# A nanobody against a Clostridiaceae cytidine deaminase

## The starting design and its placement

The target was cytidine deaminase from a Clostridiaceae bacterium, and the binder was a nanobody (VHH), numbered here sequentially along its chain.

Target sequence: MTRDLLIERAREAAERAYAPYSGFKVGAALLTANQKVFSGCNVENASYGATVCAERAAVCAAVAHGENSFTQIAVVALSAGQLQLAHPCGICRQVLAEFASPDLLIHLLDPDEGLQTLRFGDIFPLAFEL

Starting nanobody: QVQLQESGGGLVQAGGSLRLSCAASGSDISLYPTTWYRQAPGKQREWVATMFILGSTFYASSVEGRFTLSRDNAKNTVYLQMNSLKPEDTAVYYCNLEDDDDNYWGQGTQVTVSS

Predicted complex (target, then binder):
């Protein structure tokens, strides 16, 4: 099951996150239209404006390998090893909107509800277009 | 036909432990994510824990640190070890195997935690 694989890859990426300032570790696993998976994790910086979110890191990895069409993404957040809910931030939503249609599926783990799947178009309905 | 049988429920005092079993027949349990849910009288069904196909486990915040999933492939069974039980854990516990095409439920096992 692709969703489950993406969740497991996102968790593995979150465990590798560099988050010494917040302790909030996020991992993302991105599925491309060509069925390839790319992972990323957040990399914090003492200047928080230089922090890279997990979703953006995964997009950068995919694009660097010639993949620029995405169908699914899983995002897993951990704090002190415990599951936390993390929706993509505003910057990461705009980054995803550059490459993905409103039909992009976003898989999250809610510490109270378990596995949740959202459509990108439902959480970012007014994406900037040119 | 995949069938699921939960067992291991019962009456236990607060602070005690129980181990629930979800035994599958008709298919290999390791081919599905396995989820435990619980439902107390008059409440909605609540997610408890999920073991994914590759073995990663995730727990609801209400049970994190107290409950542990494991799987025995030779017995085709997933276990939920429940420690430090509280009266709030009183519920019928259901196991569920779900993929894109199929959704299988057991009949449930009652767990009652007395104060």
């Amino acid at each position: 099951m692709t969703r489950d694989l993406l969740i497991e890859r996102a968790r593995e990426a979150a465990e590798r996150a560099y988050a010494p300032y917040s302790g909030f570790k996020v991992g993302a696993a991105l599925l491309t239209a060509n069925q390839k998976v790319f992972s990323g994790c957040n990399v914090e910086n003492a200047s928080y404006g230089a922090t890279v979110c997990a979703e953006r890191a995964a997009v950068c990895a995919a694009v660097a390998h010639g993949e620029n069409s995405f169908t699914q993404i899983a995002v897993v957040a951990l704090s002190a090893g415990q599951l936390q809910l993390a929706h993509p931030c505003g910057i990461c939503r705009q980054v995803l909107a550059e490459f993905a249609s409103p039909d992009l599926l976003i898989h999250l783990l809610d510490p109270d509800e378990g596995l949740q799947t959202l459509r990108f178009g439902d959480i970012f309905p007014l994406a900037f277009e040119l | 036909q995949v069938q699921l049988q939960e067992s291991g429920g019962g009456l236990v005092q607060a602070g005690g432990s129980l181990r629930l079993s979800c035994a599958a027949s008709g298919s290999d349990i390791s081919l599905y994510p396995t989820t435990w849910y619980r439902q107390a009288p008059g409440k909605q069904r609540e997610w408890v824990a999920t073991m994914f196909i590759l073995g990663s486990t995730f727990y609801a915040s209400s049970v994190e640190g107290r409950f542990t999933l494991s799987r025995d492939n030779a017995k085709n069974t997933v276990y939920l070890q429940m420690n430090s039980l509280k009266p709030e854990d009183t519920a019928v516990y259901y196991c569920n195997l779900e993929d894109d095409d199929d959704n299988y439920w057991g009949q449930g096992t009652q767990v009652t935690v007395s104060s």

The starting design sat against the target's N-terminal helix and the neighboring strands and loops. In CDR2, F52 lay against target D4, I7 and E8, while L54 and S56 hydrogen-bonded to E8. Binder F58 covered target I7, R11, L83 and L109. P33 in CDR1 rested on target D4, and D99 in CDR3 on target M1.

The framework also took part. W47 lay over target P111, E113 and G114, S61 hydrogen-bonded to target P111 and D112, and E64 met target Q82.

All structures and effects described here were predicted, not measured, with each outcome resting on a computed assessment of the interface. Every variant was made from the current lead, the best design up to that point, and compared with it.

## CDR3 and CDR2 along the N-terminal helix

The mutation D100L was expected to reduce affinity. The aspartate had only grazed target M1, and with leucine the binder could not be placed reliably. So faint a contact does not explain the loss, although an exposed loop position may simply suit a polar side chain better. The starting design remained the current lead.

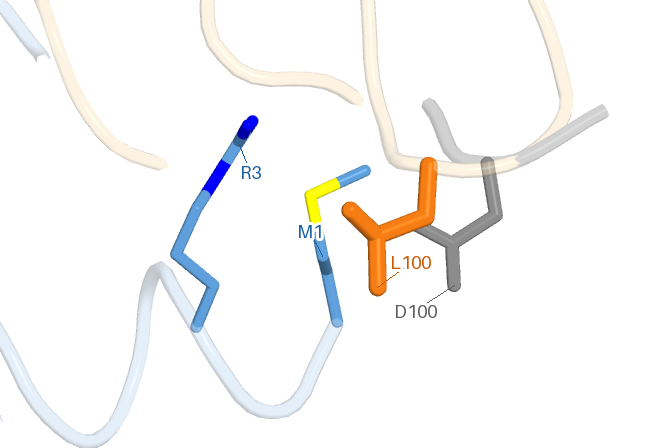
D100L near target M1 and R3, with the variant laid onto the earlier design's pose, the old side chain in gray, the new one in orange and target residues in blue. Here and below, any dashes link polar atoms that lie close in one sampled model; the text counts only contacts that most of the models share.

For S56Y, the prediction was reduced affinity. Serine had nestled against target E8 and hydrogen-bonded to it, including through the backbone. The tyrosine variant had no dependable pose and was dropped. A small hydroxyl side chain can meet a carboxylate at close range, whereas tyrosine probably held its hydroxyl too far out and crowded the helix.

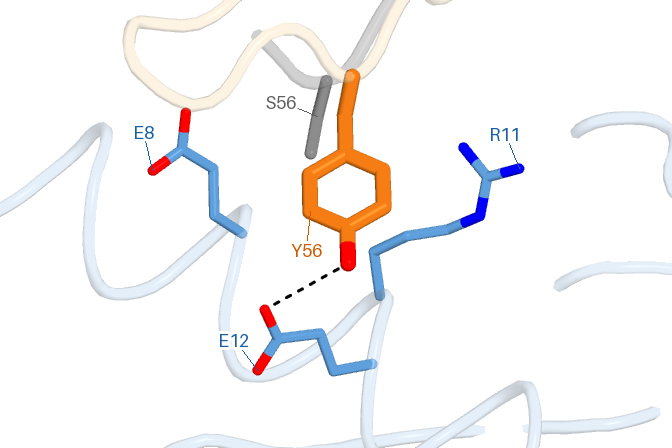
S56Y beside target E8, R11 and E12.

Together, L54K and D99Y were expected to reduce affinity sharply. Binder L54 had leaned on target E8 and made a backbone hydrogen bond to it, while D99 had lain against target M1. Lysine near a glutamate might seem attractive, but no trustworthy complex emerged. The loss could not be assigned to either mutation, and neither was kept.

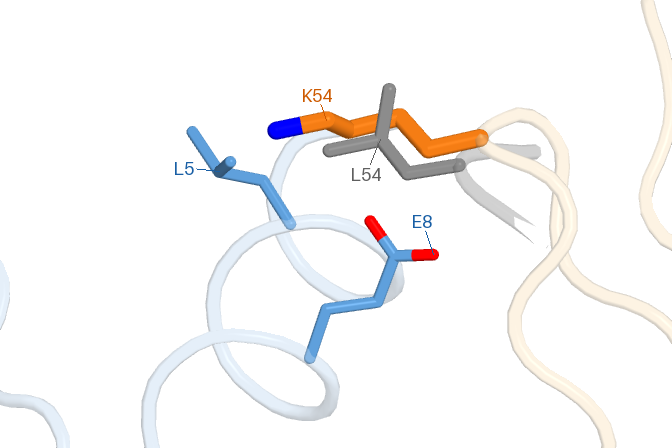
L54K with target L5 and E8.

## CDR1 and the aromatic residues of CDR2

P33A was expected to enhance affinity, and it became the current lead. Proline had pressed against target D4, which the smaller alanine hardly reached. Elsewhere, binder E98 gained a salt bridge with target R3. Removing the rigid proline ring may have let the loops settle so that these opposite charges could pair.

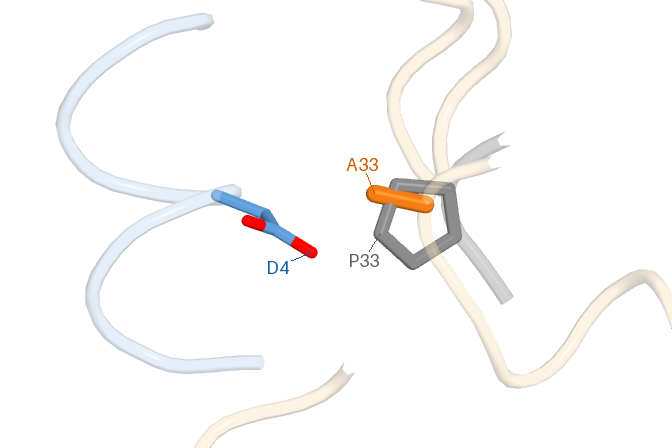
P33A next to target D4.

A large drop in expected affinity followed F58P, which was discarded. Phenylalanine had spanned target I7, R11, L83 and L109, a mostly hydrophobic patch where helix, loop and strand meet. With proline, the binding mode was uncertain. Proline offers much less surface to that patch, and it may also have distorted the binder's backbone.

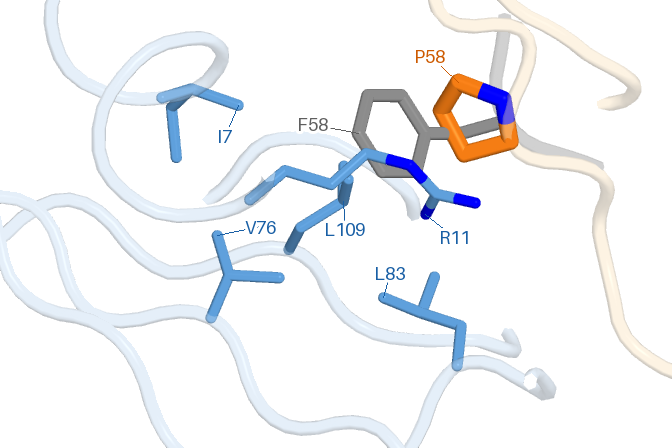
F58P facing target I7, R11, V76, L83 and L109.

With F52Y, affinity was expected to rise, and this variant took over as the current lead. In the P33A design, phenylalanine had touched target D4, I7, E8 and L109. Tyrosine kept the helix contacts but no longer reached L109. Its hydroxyl may suit the acidic surroundings, but no new hydrogen bond appeared, so the contacts did not account for the gain.

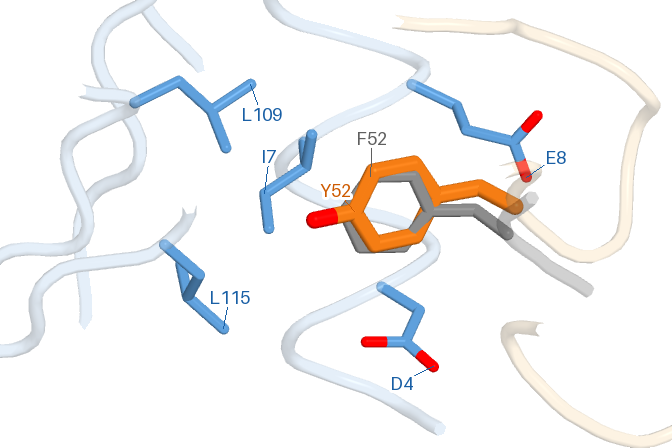
F52Y among target D4, I7, E8, L109 and L115.

Combining Y52A with S56N was expected to reduce affinity greatly. The pair removed the ring lying along target D4, I7 and E8 and replaced the serine bonded to E8, leaving no well-defined pose. Lost packing and altered hydrogen-bond geometry were both plausible causes, and this variant could not separate them. Both mutations were set aside.

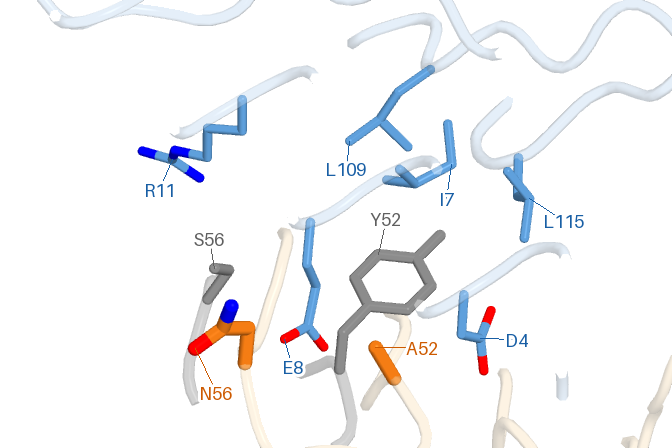
Y52A and S56N with target D4, I7, E8, R11, L109 and L115.

The variant carrying L54N and F58Q was also expected to reduce affinity substantially, and it was not retained. In the current lead, L54 touched target L5 and E8, and the patch under F58 included target V76. With amides at both positions, the binder's placement was unresolved. Polar groups are costly to bury against nonpolar surface, which may explain the result, though each mutation's share was unknown.

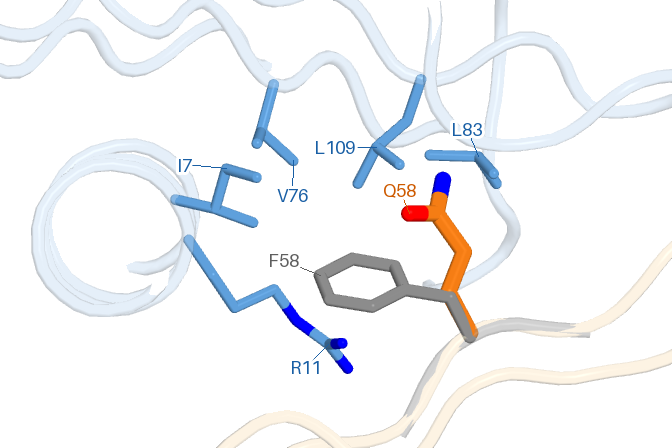
F58Q near target I7, R11, V76, L83 and L109, with the variant laid onto the earlier design's pose.

A33V paired with Y52F gave a steep fall in expected affinity. Valine restored fuller contact with target D4, and phenylalanine regained target L109. However, binder G55 lost its backbone hydrogen bond to target E8, and binder D100 lost its hydrogen bond to the backbone of target M1. The added packing may have come at the price of shifted loops. The result agreed with the earlier single mutations at these sites but did not isolate valine's effect, so A33 and Y52 stayed.

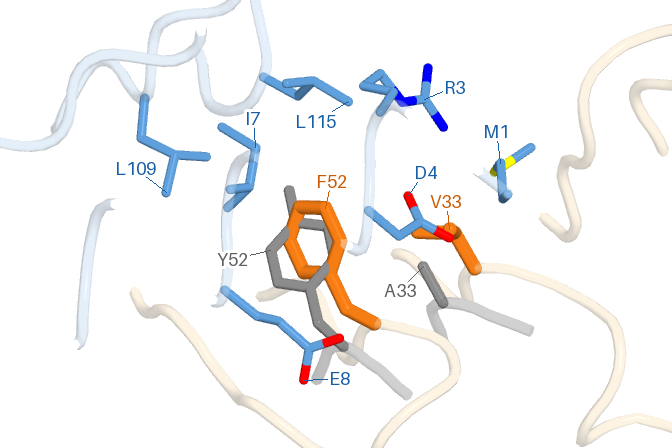
Y52F and A33V with target M1, R3, D4, I7, E8, L109 and L115.

## The loops around target M1 and E8

I53K and D99I together were expected to enhance affinity greatly, and both were carried into the new current lead. Binder I53 had lain against target M1 and L5 and made a backbone hydrogen bond to E8, whereas lysine only brushed E8. D99 had skimmed target M1 and R3, and isoleucine made no consistent contact. Binder D100 also lost its packing and hydrogen bond with M1.

These lost contacts did not explain the improvement. Adding a positive charge and removing a negative one may have suited a helix bearing D4 and E8, but neither mutation was tried alone.

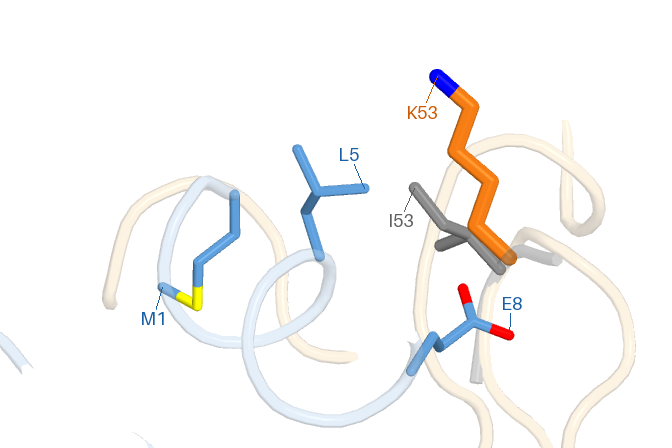
I53K near target M1, L5 and E8.

## CDR2 over the hydrophobic patch and helix

On this background, F58T was expected to reduce affinity markedly and was rejected. The ring had covered target I7, R11, V76, L83 and L109, and threonine yielded no reliable complex. Unlike proline, threonine is well suited to a strand, so the likelier common cause was the loss of a broad nonpolar side chain.

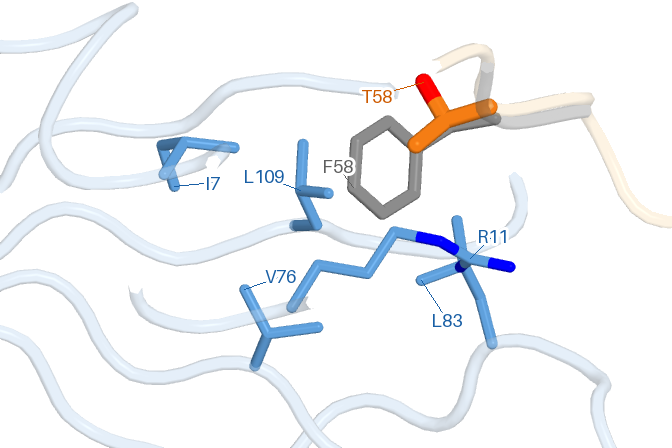
F58T opposite target I7, R11, V76, L83 and L109.

Even the conservative L54I lowered expected affinity, so leucine stayed. Isoleucine preserved both the packing on target E8 and the backbone hydrogen bond to it, leaving no visible cause among the contacts. Its branching next to the backbone may have fitted this turn less comfortably.

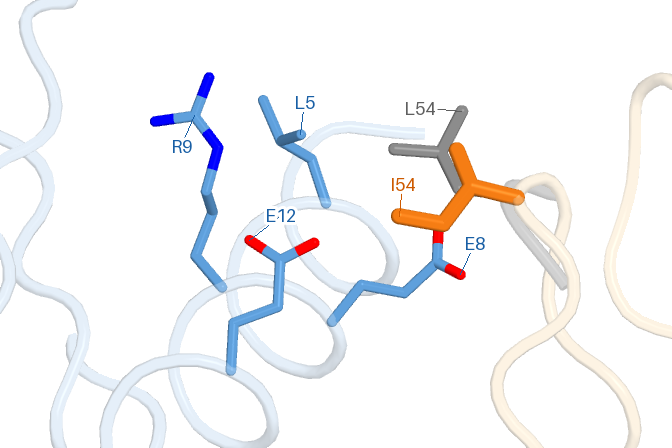
L54I alongside target L5, E8, R9 and E12.

## The contacts at target R3 and E8

E98Y was expected to reduce affinity and was not adopted. Glutamate had touched target M1 and formed the salt bridge with R3. Tyrosine still lay against R3, but neutral packing apparently could not replace the charge pair.

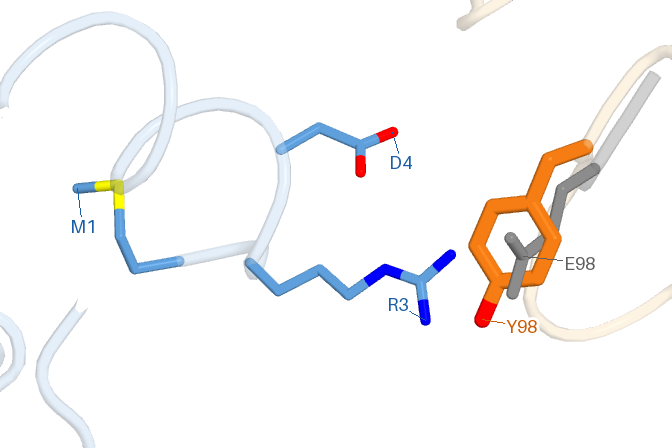
E98Y with target M1, R3 and D4.

G55R left expected affinity essentially unchanged, and the current lead kept its glycine. Both residues made the backbone hydrogen bond to target E8, and arginine added no salt bridge. The position seemed to contribute through its main chain, with room for a long side chain but no reward for this one.

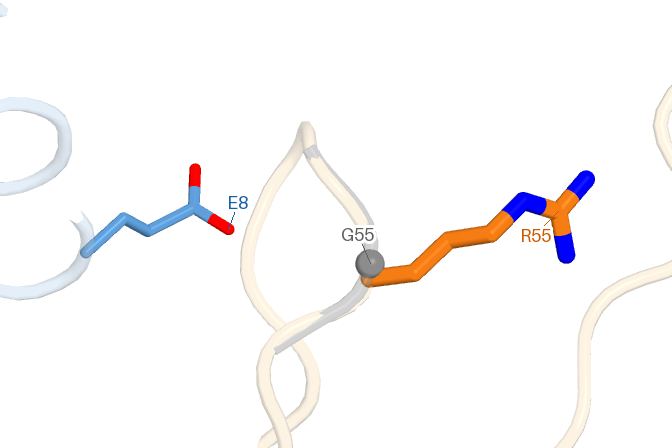
G55R beside target E8.

For E98R, the expected reduction in affinity was large, and glutamate was retained. The mutation put a positive charge where glutamate had paired with target R3 and touched M1, and no convincing pose remained. Repulsion between the arginines would explain why this variant fared worse than the neutral tyrosine.

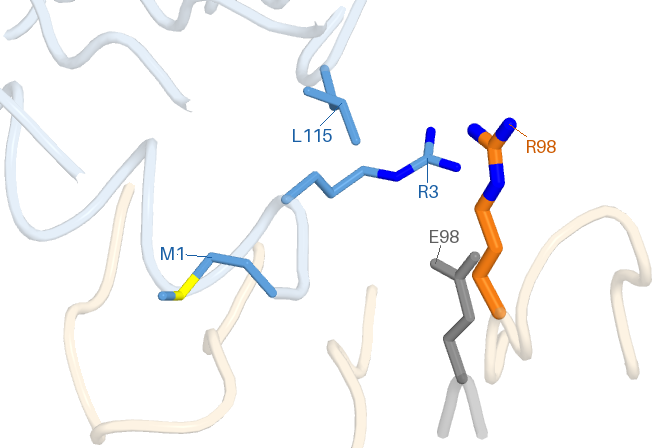
E98R near target M1, R3 and L115.

## What the target wants from a binder

The best design carried P33A, F52Y, I53K and D99I. It had a confidently modelled interface and was expected to have much higher affinity than the starting nanobody.

Final nanobody: QVQLQESGGGLVQAGGSLRLSCAASGSDISLYATTWYRQAPGKQREWVATMYKLGSTFYASSVEGRFTLSRDNAKNTVYLQMNSLKPEDTAVYYCNLEIDDDNYWGQGTQVTVSS

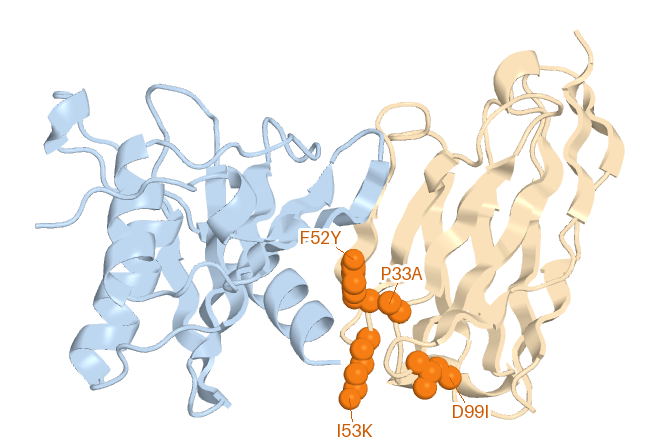
The whole final complex, with the target in pale blue, the binder in pale orange and side chains that differ from the start as orange spheres.

The predictions favor an interface centered on CDR2. They support a broad aromatic side chain at binder position 58 over target I7, R11, V76, L83 and L109, and tyrosine at 52 along target D4, I7 and E8. Around target E8, they favor leucine at 54, a small hydroxyl side chain at 56, and intact backbone hydrogen bonds from positions 54 to 56.

Toward the target's N-terminus, they favor a small residue at binder position 33, an acid at 98 facing target R3, and K53 with I99 as a pair. Binder W47, S61 and E64 remained in the modelled interface, and T57 made a backbone hydrogen bond to target R11, but none was varied.

The predictions argue against shrinking F58, adding bulk at 56, placing isoleucine at 54 or leucine at 100, and neutralizing or reversing the charge at 98. More contact was not in itself better: the favored designs gave up several peripheral contacts while keeping the aromatic packing and the hydrogen-bond cluster around target E8.